# Sequence changes in a nanobody designed against Cas2

The target is the archaeal CRISPR-associated endoribonuclease Cas2.

Target sequence: MYVIIVYDVNVERVNQVKKFLRRYLTWIQNSVFEGELSEADLEEVKLGLSDIIDGSEDMVVIYRLPSNRSLKKDVLGIDKSCSSEII

Starting nanobody, numbered sequentially: QVQLVESGGGLVQAGGSLRLSCAASGRNFTVLLLGWFRQAPGKERDIVAAILWSNGNAYYADSVKGRFTISRDNAKNTVYLQMNSLKPEDTAVYYCNAIVYDLDRDRLEDSWGQGTQVTVSS

This is the structural model for those sequences.
């Protein structure tokens, strides 16, 4: 599955969150990571984040999308190459 | 303090089209991520499509890929969902969700719209 993770984490923990997420996902911008995960990897990410964040003040939002991995193989007619959002 | 207003829902026959809009309004904010979700009666709210604001990358659920198109208007902080080839299975309340950075409060907000009904008759 493809995931997008957006977070708001206290400065004391933010570098630890970034270091942890880099093991699984691609950094896109401040507070945003994305990439393909298995169900098992997503569970590991959730558990690892729970160990790092303070649930009373930190926030993590996870968009879980059905796989977009075939996008390049299926790019005919719908995903216009001149407006490719992945490349 | 960001508010989301959805519009464009309604009743349509199978094979028809609808265009949903989600306008984000408020003071001094930046949109990071915006998504369309849907919820049928007795079901969980599921993601349909999302757009990452910084680069315009669009993402789709497999059930709607090739039929639905998400797009944005950066100047208006508005996102559109063009829904083509609609099926009765697409019947749901459609919700807009935005993850925004509130520059006045220096924090993220997770905002939801009130929803717009889409009904696809056979």
């Amino acid at each position: 599955m493809y995931v997008i993770i957006v977070y708001d984490v206290n400065v004391e923990r933010v570098n630890q969150v970034k270091k942890f997420l880099r093991r699984y996902l691609t950094w896109i911008q401040n507070s945003v990571f994305e990439g393909e995960l298995s169900e098992a990897d997503l569970e590991e990410v959730k558990l690892g984040l729970s160990d790092i964040i303070d649930g009373s003040e930190d926030m993590v939002v996870i968009y879980r999308l059905p796989s977009n991995r075939s996008l390049k193989k299926d790019v005919l007619g719908i995903d216009k190459s001149c407006s490719s959002e992945i490349i | 303090q960001v508010q989301l207003v959805e519009s464009g829902g309604g009743l349509v026959q199978a094979g028809g089209s609808l265009r949903l809009s989600c306008a984000a309004s408020g003071r001094n904010f930046t949109v990071l991520l915006l998504g369309w979700f849907r919820q049928a009666p007795g079901k969980e709210r599921d993601i349909v499509a999302a757009i990452l604001w910084s680069n315009g990358n669009a993402y789709y659920a497999d059930s709607v890929k090739g039929r639905f198109t998400i797009s944005r208007d950066n100047a208006k902080n508005t996102v559109y969902l063009q829904m083509n080839s609609l099926k009765p299975e697409d019947t749901a309340v459609y919700y807009c969700n935005a993850i925004v950075y509130d520059l006045d409060r220096d924090r993220l907000e997770d905002s939801w719209g009130q929803g717009t009904q889409v009904t696809v008759s056979s």

All structures and binding effects here come from prediction, not from laboratory measurement.

## L108K+E109S+D110N

In the binder's CDR3, Leu108 lies against target Val6, Tyr7, Asp8 and Met59, while Glu109 and Asp110 graze target Met59. The mutant is a better predicted binder and becomes the parent sequence. In a shifted pose, Lys108 forms a salt bridge with target Asp8 and a hydrogen bond with Ser31. Asn110 hydrogen-bonds to target Lys73, Asp79 and Ser81. Less negative charge probably suits this partly acidic patch.

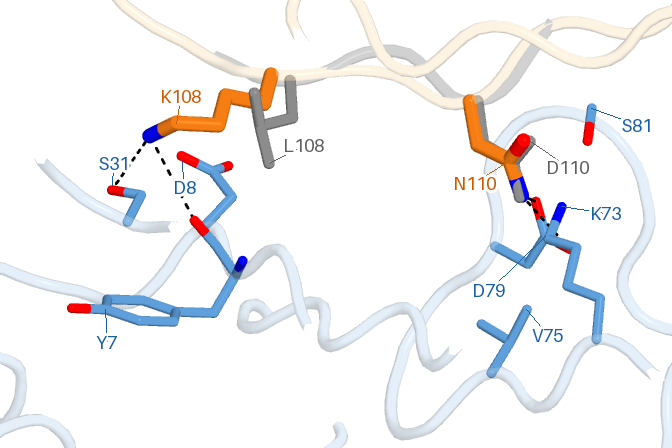
L108K and D110N near target Asp8, Ser31, Lys73 and Asp79, with old side chains gray, new ones orange and target residues blue. The close-ups each come from a single predicted structure, whose polar contacts are dashed; the text counts only contacts that most of the models share.

## L33M+Y59H

Binder Leu33 rests on target Ile4, Val6 and Tyr63. Binder Tyr59 covers target Tyr2, Ile4 and Leu65 and hydrogen-bonds to Glu34. The pair is predicted to be highly deleterious, with no reliable docking. Flexible methionine or smaller, polar histidine may fit this hydrophobic surface poorly.

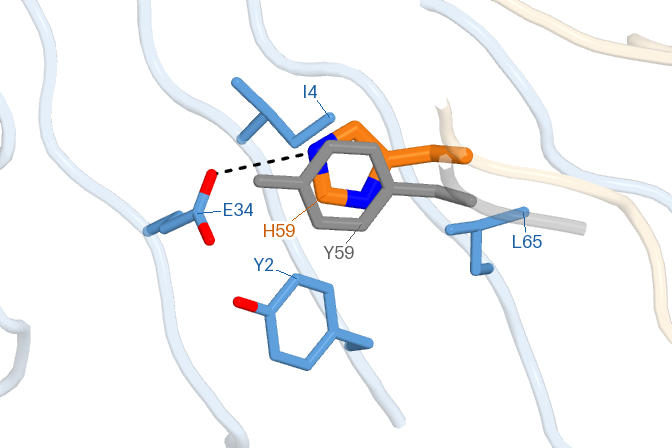
Y59H beside target Tyr2, Ile4, Glu34 and Leu65.

## L52V+N97A

Binder Leu52 contacts target Val32, and binder Asn97 hydrogen-bonds to target Tyr63. This mutant badly underperforms in silico, and its placement is uncertain. Valine has less reach and alanine cannot form side-chain hydrogen bonds, so either could be responsible.

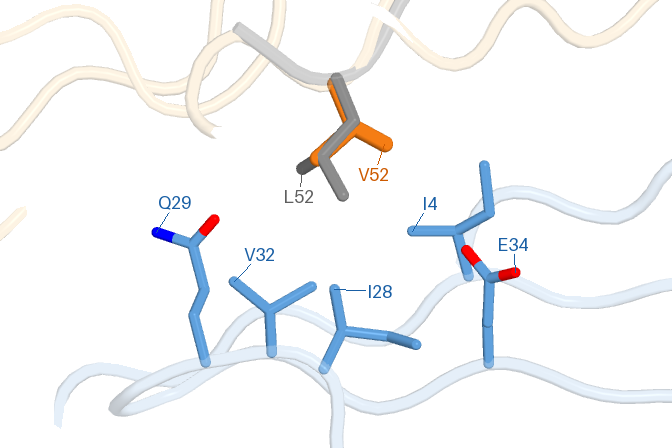
L52V near target Ile28, Gln29 and Val32.

## T30S+L32V+D106G

Binder Leu32 brushes target Val6 and Gln29, while Thr30 and Asp106 have no lasting partners. The changes are predicted to be neutral, so the parent stays. Binder Val32 and Lys108 now pack against target Val6, but Lys108 loses its salt bridge, perhaps an even trade.

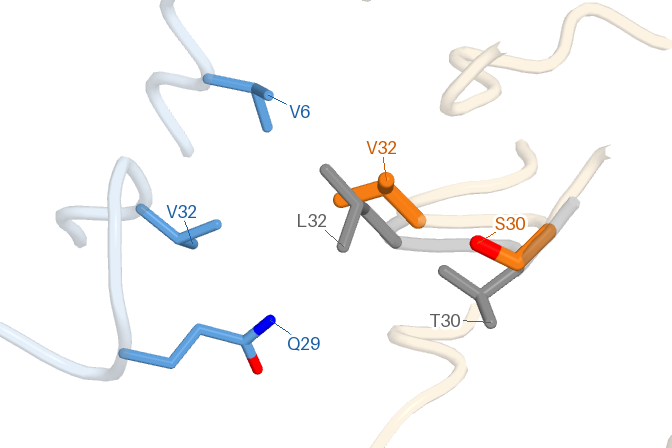
L32V and T30S with target Val6, Gln29 and Val32.

## G35R+S109Y+N110R

Binder Gly35 hydrogen-bonds through its backbone to target Tyr63, Ser109 grazes target Met59 and Lys80, and Asn110 bonds to target Lys73, Asp79 and Ser81. The mutant is expected to be a much weaker binder. No dependable pose emerges, possibly because arginine crowds the space that glycine leaves for target Tyr63.

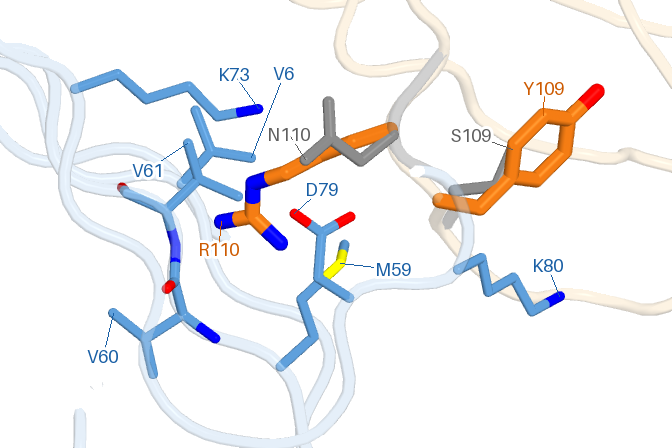
N110R and S109Y near target Met59, Lys73, Asp79 and Lys80.

## L34F+G35R+Y59W

Binder Leu34 skims target Tyr63, Gly35 bonds to it, and Tyr59 sits by target Ile4 and Glu34. Together, the changes are predicted to be very harmful, leaving the binding mode unresolved. All add bulk, and tryptophan also removes the hydroxyl that likely engages target Glu34.

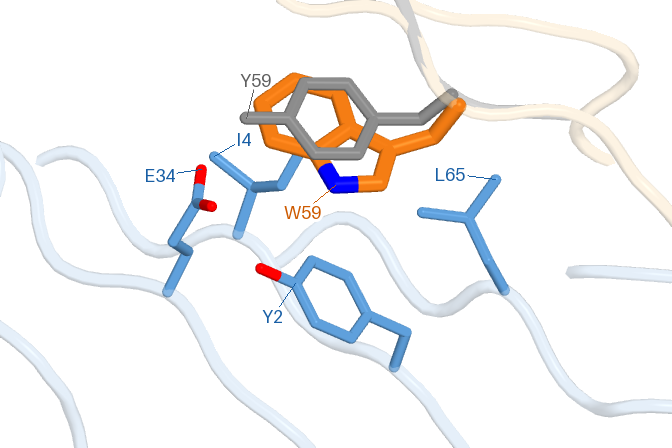
Y59W beside target Tyr2, Ile4, Glu34 and Leu65.

## G35E+S111D

These changes replace binder Gly35, at target Tyr63, and Ser111, which lightly contacts target Ser81. The result is a far poorer predicted binder with no trustworthy pose. Glutamate, like arginine, may be too large and charged for position 35, though S111D could contribute.

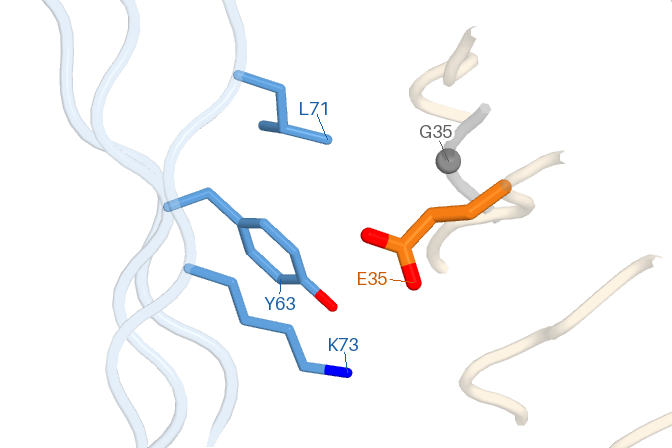
G35E near target Tyr63, Leu71 and Lys73.

## L52I+K108L+N110D

Binder Leu52 meets target Val32, Lys108 pairs with target Asp8, and Asn110 bonds to target Lys73, Asp79 and Ser81. The mutant underperforms in silico. Ile52 contacts target Ile28 instead, and the two reversions remove the Asp8 salt bridge and the hydrogen bonds at position 110. This suggests those polar contacts matter.

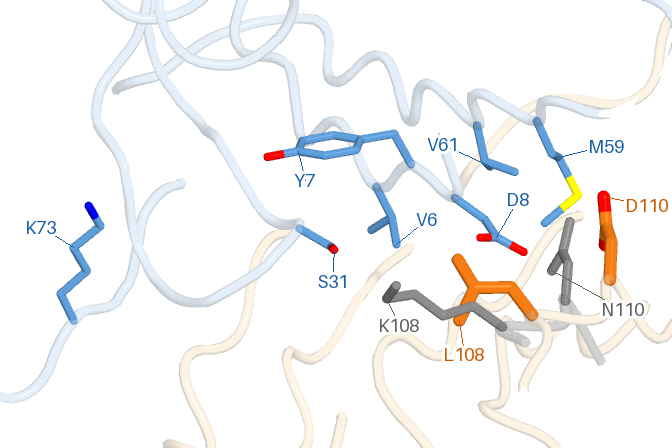
K108L and N110D near target Asp8, Ser31, Val61 and Lys73.

## Y59V+I99R+R107Y

Binder Tyr59 spans target Tyr2, Ile4, Glu34 and Leu65, Ile99 sits on target Val6 and Val61, and Arg107 forms a salt bridge with target Asp8. The combination is predicted to be strongly deleterious and cannot be placed reliably. Plausible costs are a lost ring, a charge against valines and a missing ion pair.

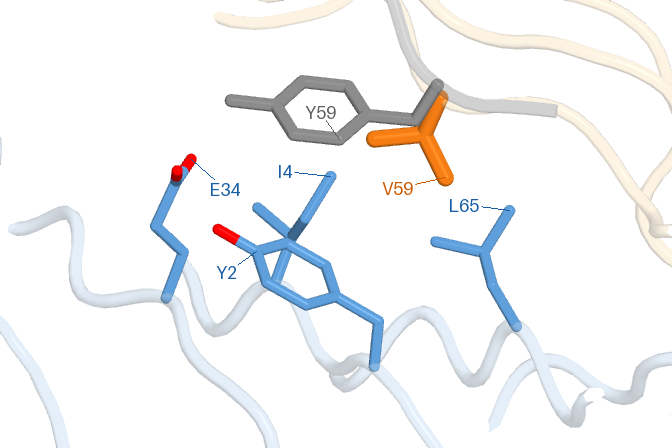
Y59V beside target Tyr2, Ile4, Glu34 and Leu65.

## L33G+I99P+N110E

Binder Leu33 and Ile99 flank target Val6, while Asn110 bonds to target Lys73, Asp79 and Ser81. A much weaker binder is expected, and the docking is uncertain. Glycine gives up hydrophobic packing, proline may distort CDR3, and glutamate may repel target Asp79.

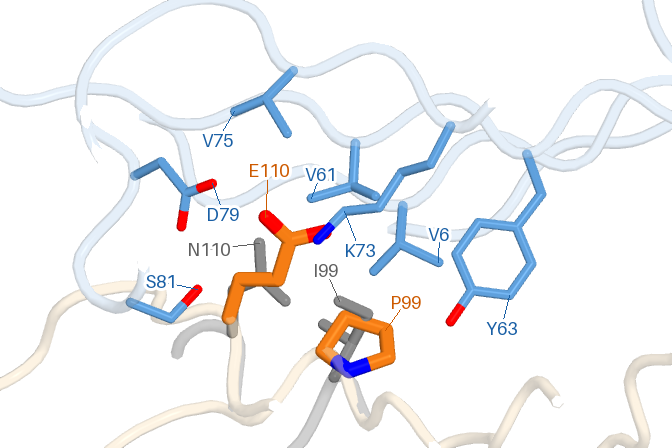
N110E and I99P near target Val6, Val61, Lys73 and Asp79.

## L34A+N55L+I99V

Binder Leu34 and Asn55 just reach target Tyr63 and Ile28, respectively, and Ile99 contacts target Val6 and Val61. The changes are predicted to be beneficial and enter the parent sequence. Val99 keeps both partners, while Ala34 and Leu55 stay marginal. Binder Asn110 gains packing against target Val61 but loses its bond to Asp79. These small differences do not clearly explain the gain.

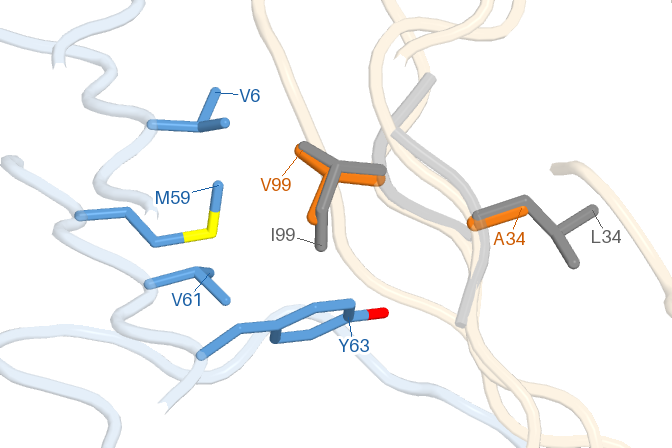
I99V and L34A with target Val6, Val61 and Tyr63.

## L32V+V100T

Binder Leu32 grazes target Val6 and Gln29, and Val100 has no consistent partner. This mutant outperforms the parent in silico and replaces it. Binder Val32 and Lys108 pack against target Val6, Lys108 loses its salt bridge, and Thr100 stays off the interface. Closer packing may help, but a similar rearrangement accompanied the neutral L32V mutant, so the cause is unclear.

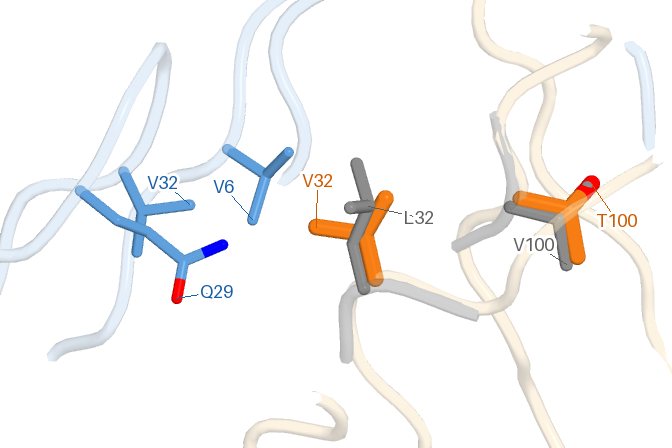
L32V and V100T with target Val6, Gln29 and Val32.

## L33F+A34Y+N110L

Binder Leu33 contacts target Ile4, Val6 and Tyr63, Ala34 skims Tyr63, and Asn110 bonds to target Lys73 and Ser81. The mutant is a far poorer predicted binder. Phe33 retains its partners, but the pose moves, Leu110 makes no hydrogen bonds, and binder Gly35 and Ala50 lose target Tyr63. The added rings may push the surfaces apart.

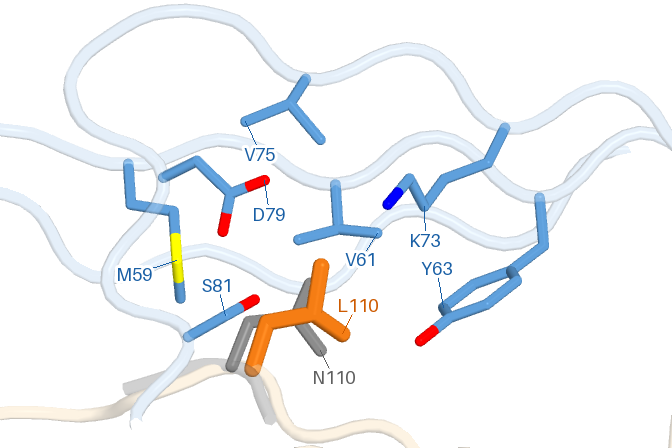
N110L near target Val61, Lys73, Asp79 and Ser81.

## V32A+S54F

Binder Val32 rests against target Val6, and Ser54 hydrogen-bonds to target Gln29. These changes are predicted to be very harmful. Ala32 loses contact and Phe54 only brushes target Gln29, so the likely cost is lost packing, a lost hydrogen bond or both.

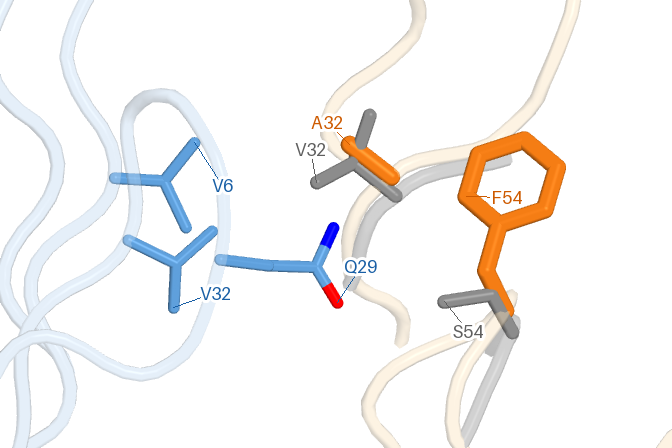
V32A and S54F with target Val6, Gln29 and Val32.

## D106G+K108Y

Binder Asp106 grazes target Asp8, while Lys108 packs against target Val6 and hydrogen-bonds to Tyr7, Asp8 and Ser31. The mutant is expected to be a weaker binder. Gly106 makes no stable contact, and Tyr108 keeps most partners but swaps the bond to target Tyr7 for one to Lys80. Since D106G also appeared in a neutral mutant, losing the positive charge near target Asp8 is the likelier cause.

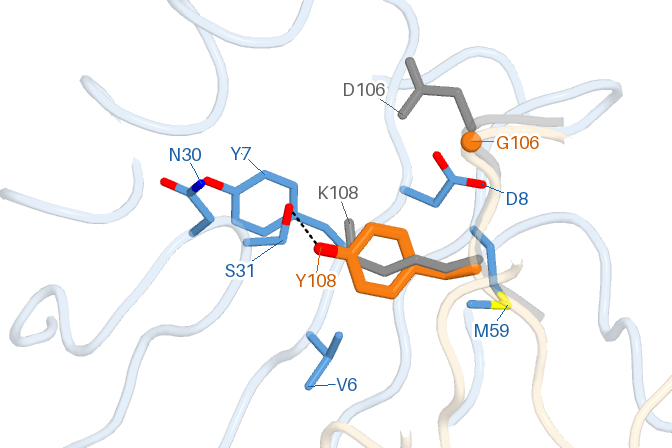
K108Y and D106G near target Val6, Tyr7, Asp8 and Ser31.

## L33V+G35E+S111G

Binder Leu33 and Gly35 both engage target Tyr63, and Ser111 skims target Ser81. This mutant falls well short in silico, underperforming the parent and finding no reliable pose. Valine may not fill leucine's space, and glutamate may again crowd target Tyr63.

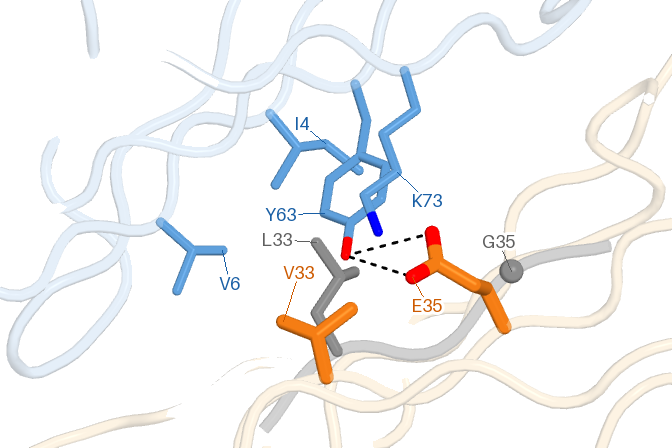
L33V and G35E near target Ile4, Val6 and Tyr63.

## D106N+S109E

Binder Asp106 lies at the edge of target Asp8, and Ser109 touches target Lys80. The pair is predicted to be harmless but offers no gain, so the parent stays. Asn106 has no lasting contact and Glu109 only grazes target Met59, suggesting both positions are peripheral.

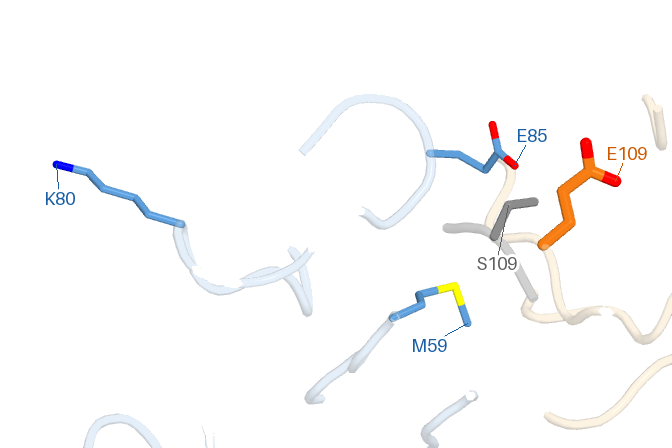
S109E near target Met59, Lys80 and Glu85.

## What the predictions favor

The best design carries L32V+L34A+N55L+I99V+V100T+L108K+E109S+D110N. It has a confidently modelled interface and is a much better predicted binder than the start.

Final sequence: QVQLVESGGGLVQAGGSLRLSCAASGRNFTVVLAGWFRQAPGKERDIVAAILWSLGNAYYADSVKGRFTISRDNAKNTVYLQMNSLKPEDTAVYYCNAVTYDLDRDRKSNSWGQGTQVTVSS

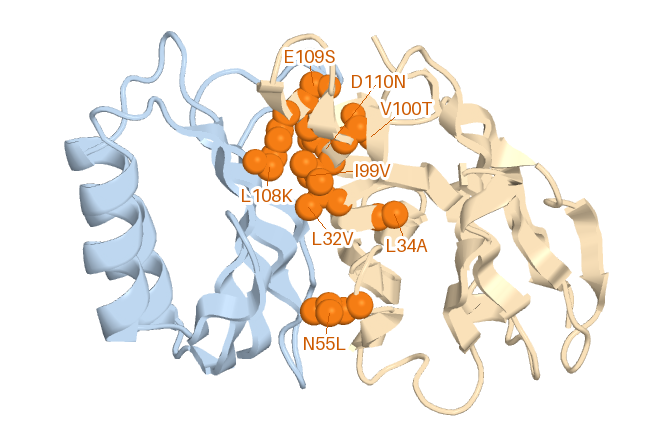
The final complex, with the target pale blue, the binder pale orange and changed side chains as orange spheres.

Every mutant combines changes, so preferences at single positions are inferences. The predictions favor covering the target's hydrophobic strands, around Ile4, Val6, Val61 and Tyr63, with modest aliphatic side chains: binder Val32, Leu33 and Val99. Target Tyr63 appears to need the room left by binder Gly35, with Phe37, Ile47 and Ala50 around it and Asn97 hydrogen-bonding to it. Binder Tyr59 supplies both a ring for target Tyr2, Ile4 and Leu65 and a hydrogen bond to Glu34.

At the rim, polar partners are preferred: binder Arg107 and Lys108 near target Asp8, Asn110 at target Lys73 and Ser81, and Ser54 at target Gln29. Binder positions 106 and 109 seem more tolerant.

The predictions argue against charged side chains at binder positions 35 and 99, aromatic bulk at 34, removing the positive charges near target Asp8, and replacing binder Leu33, Tyr59 or Asn110.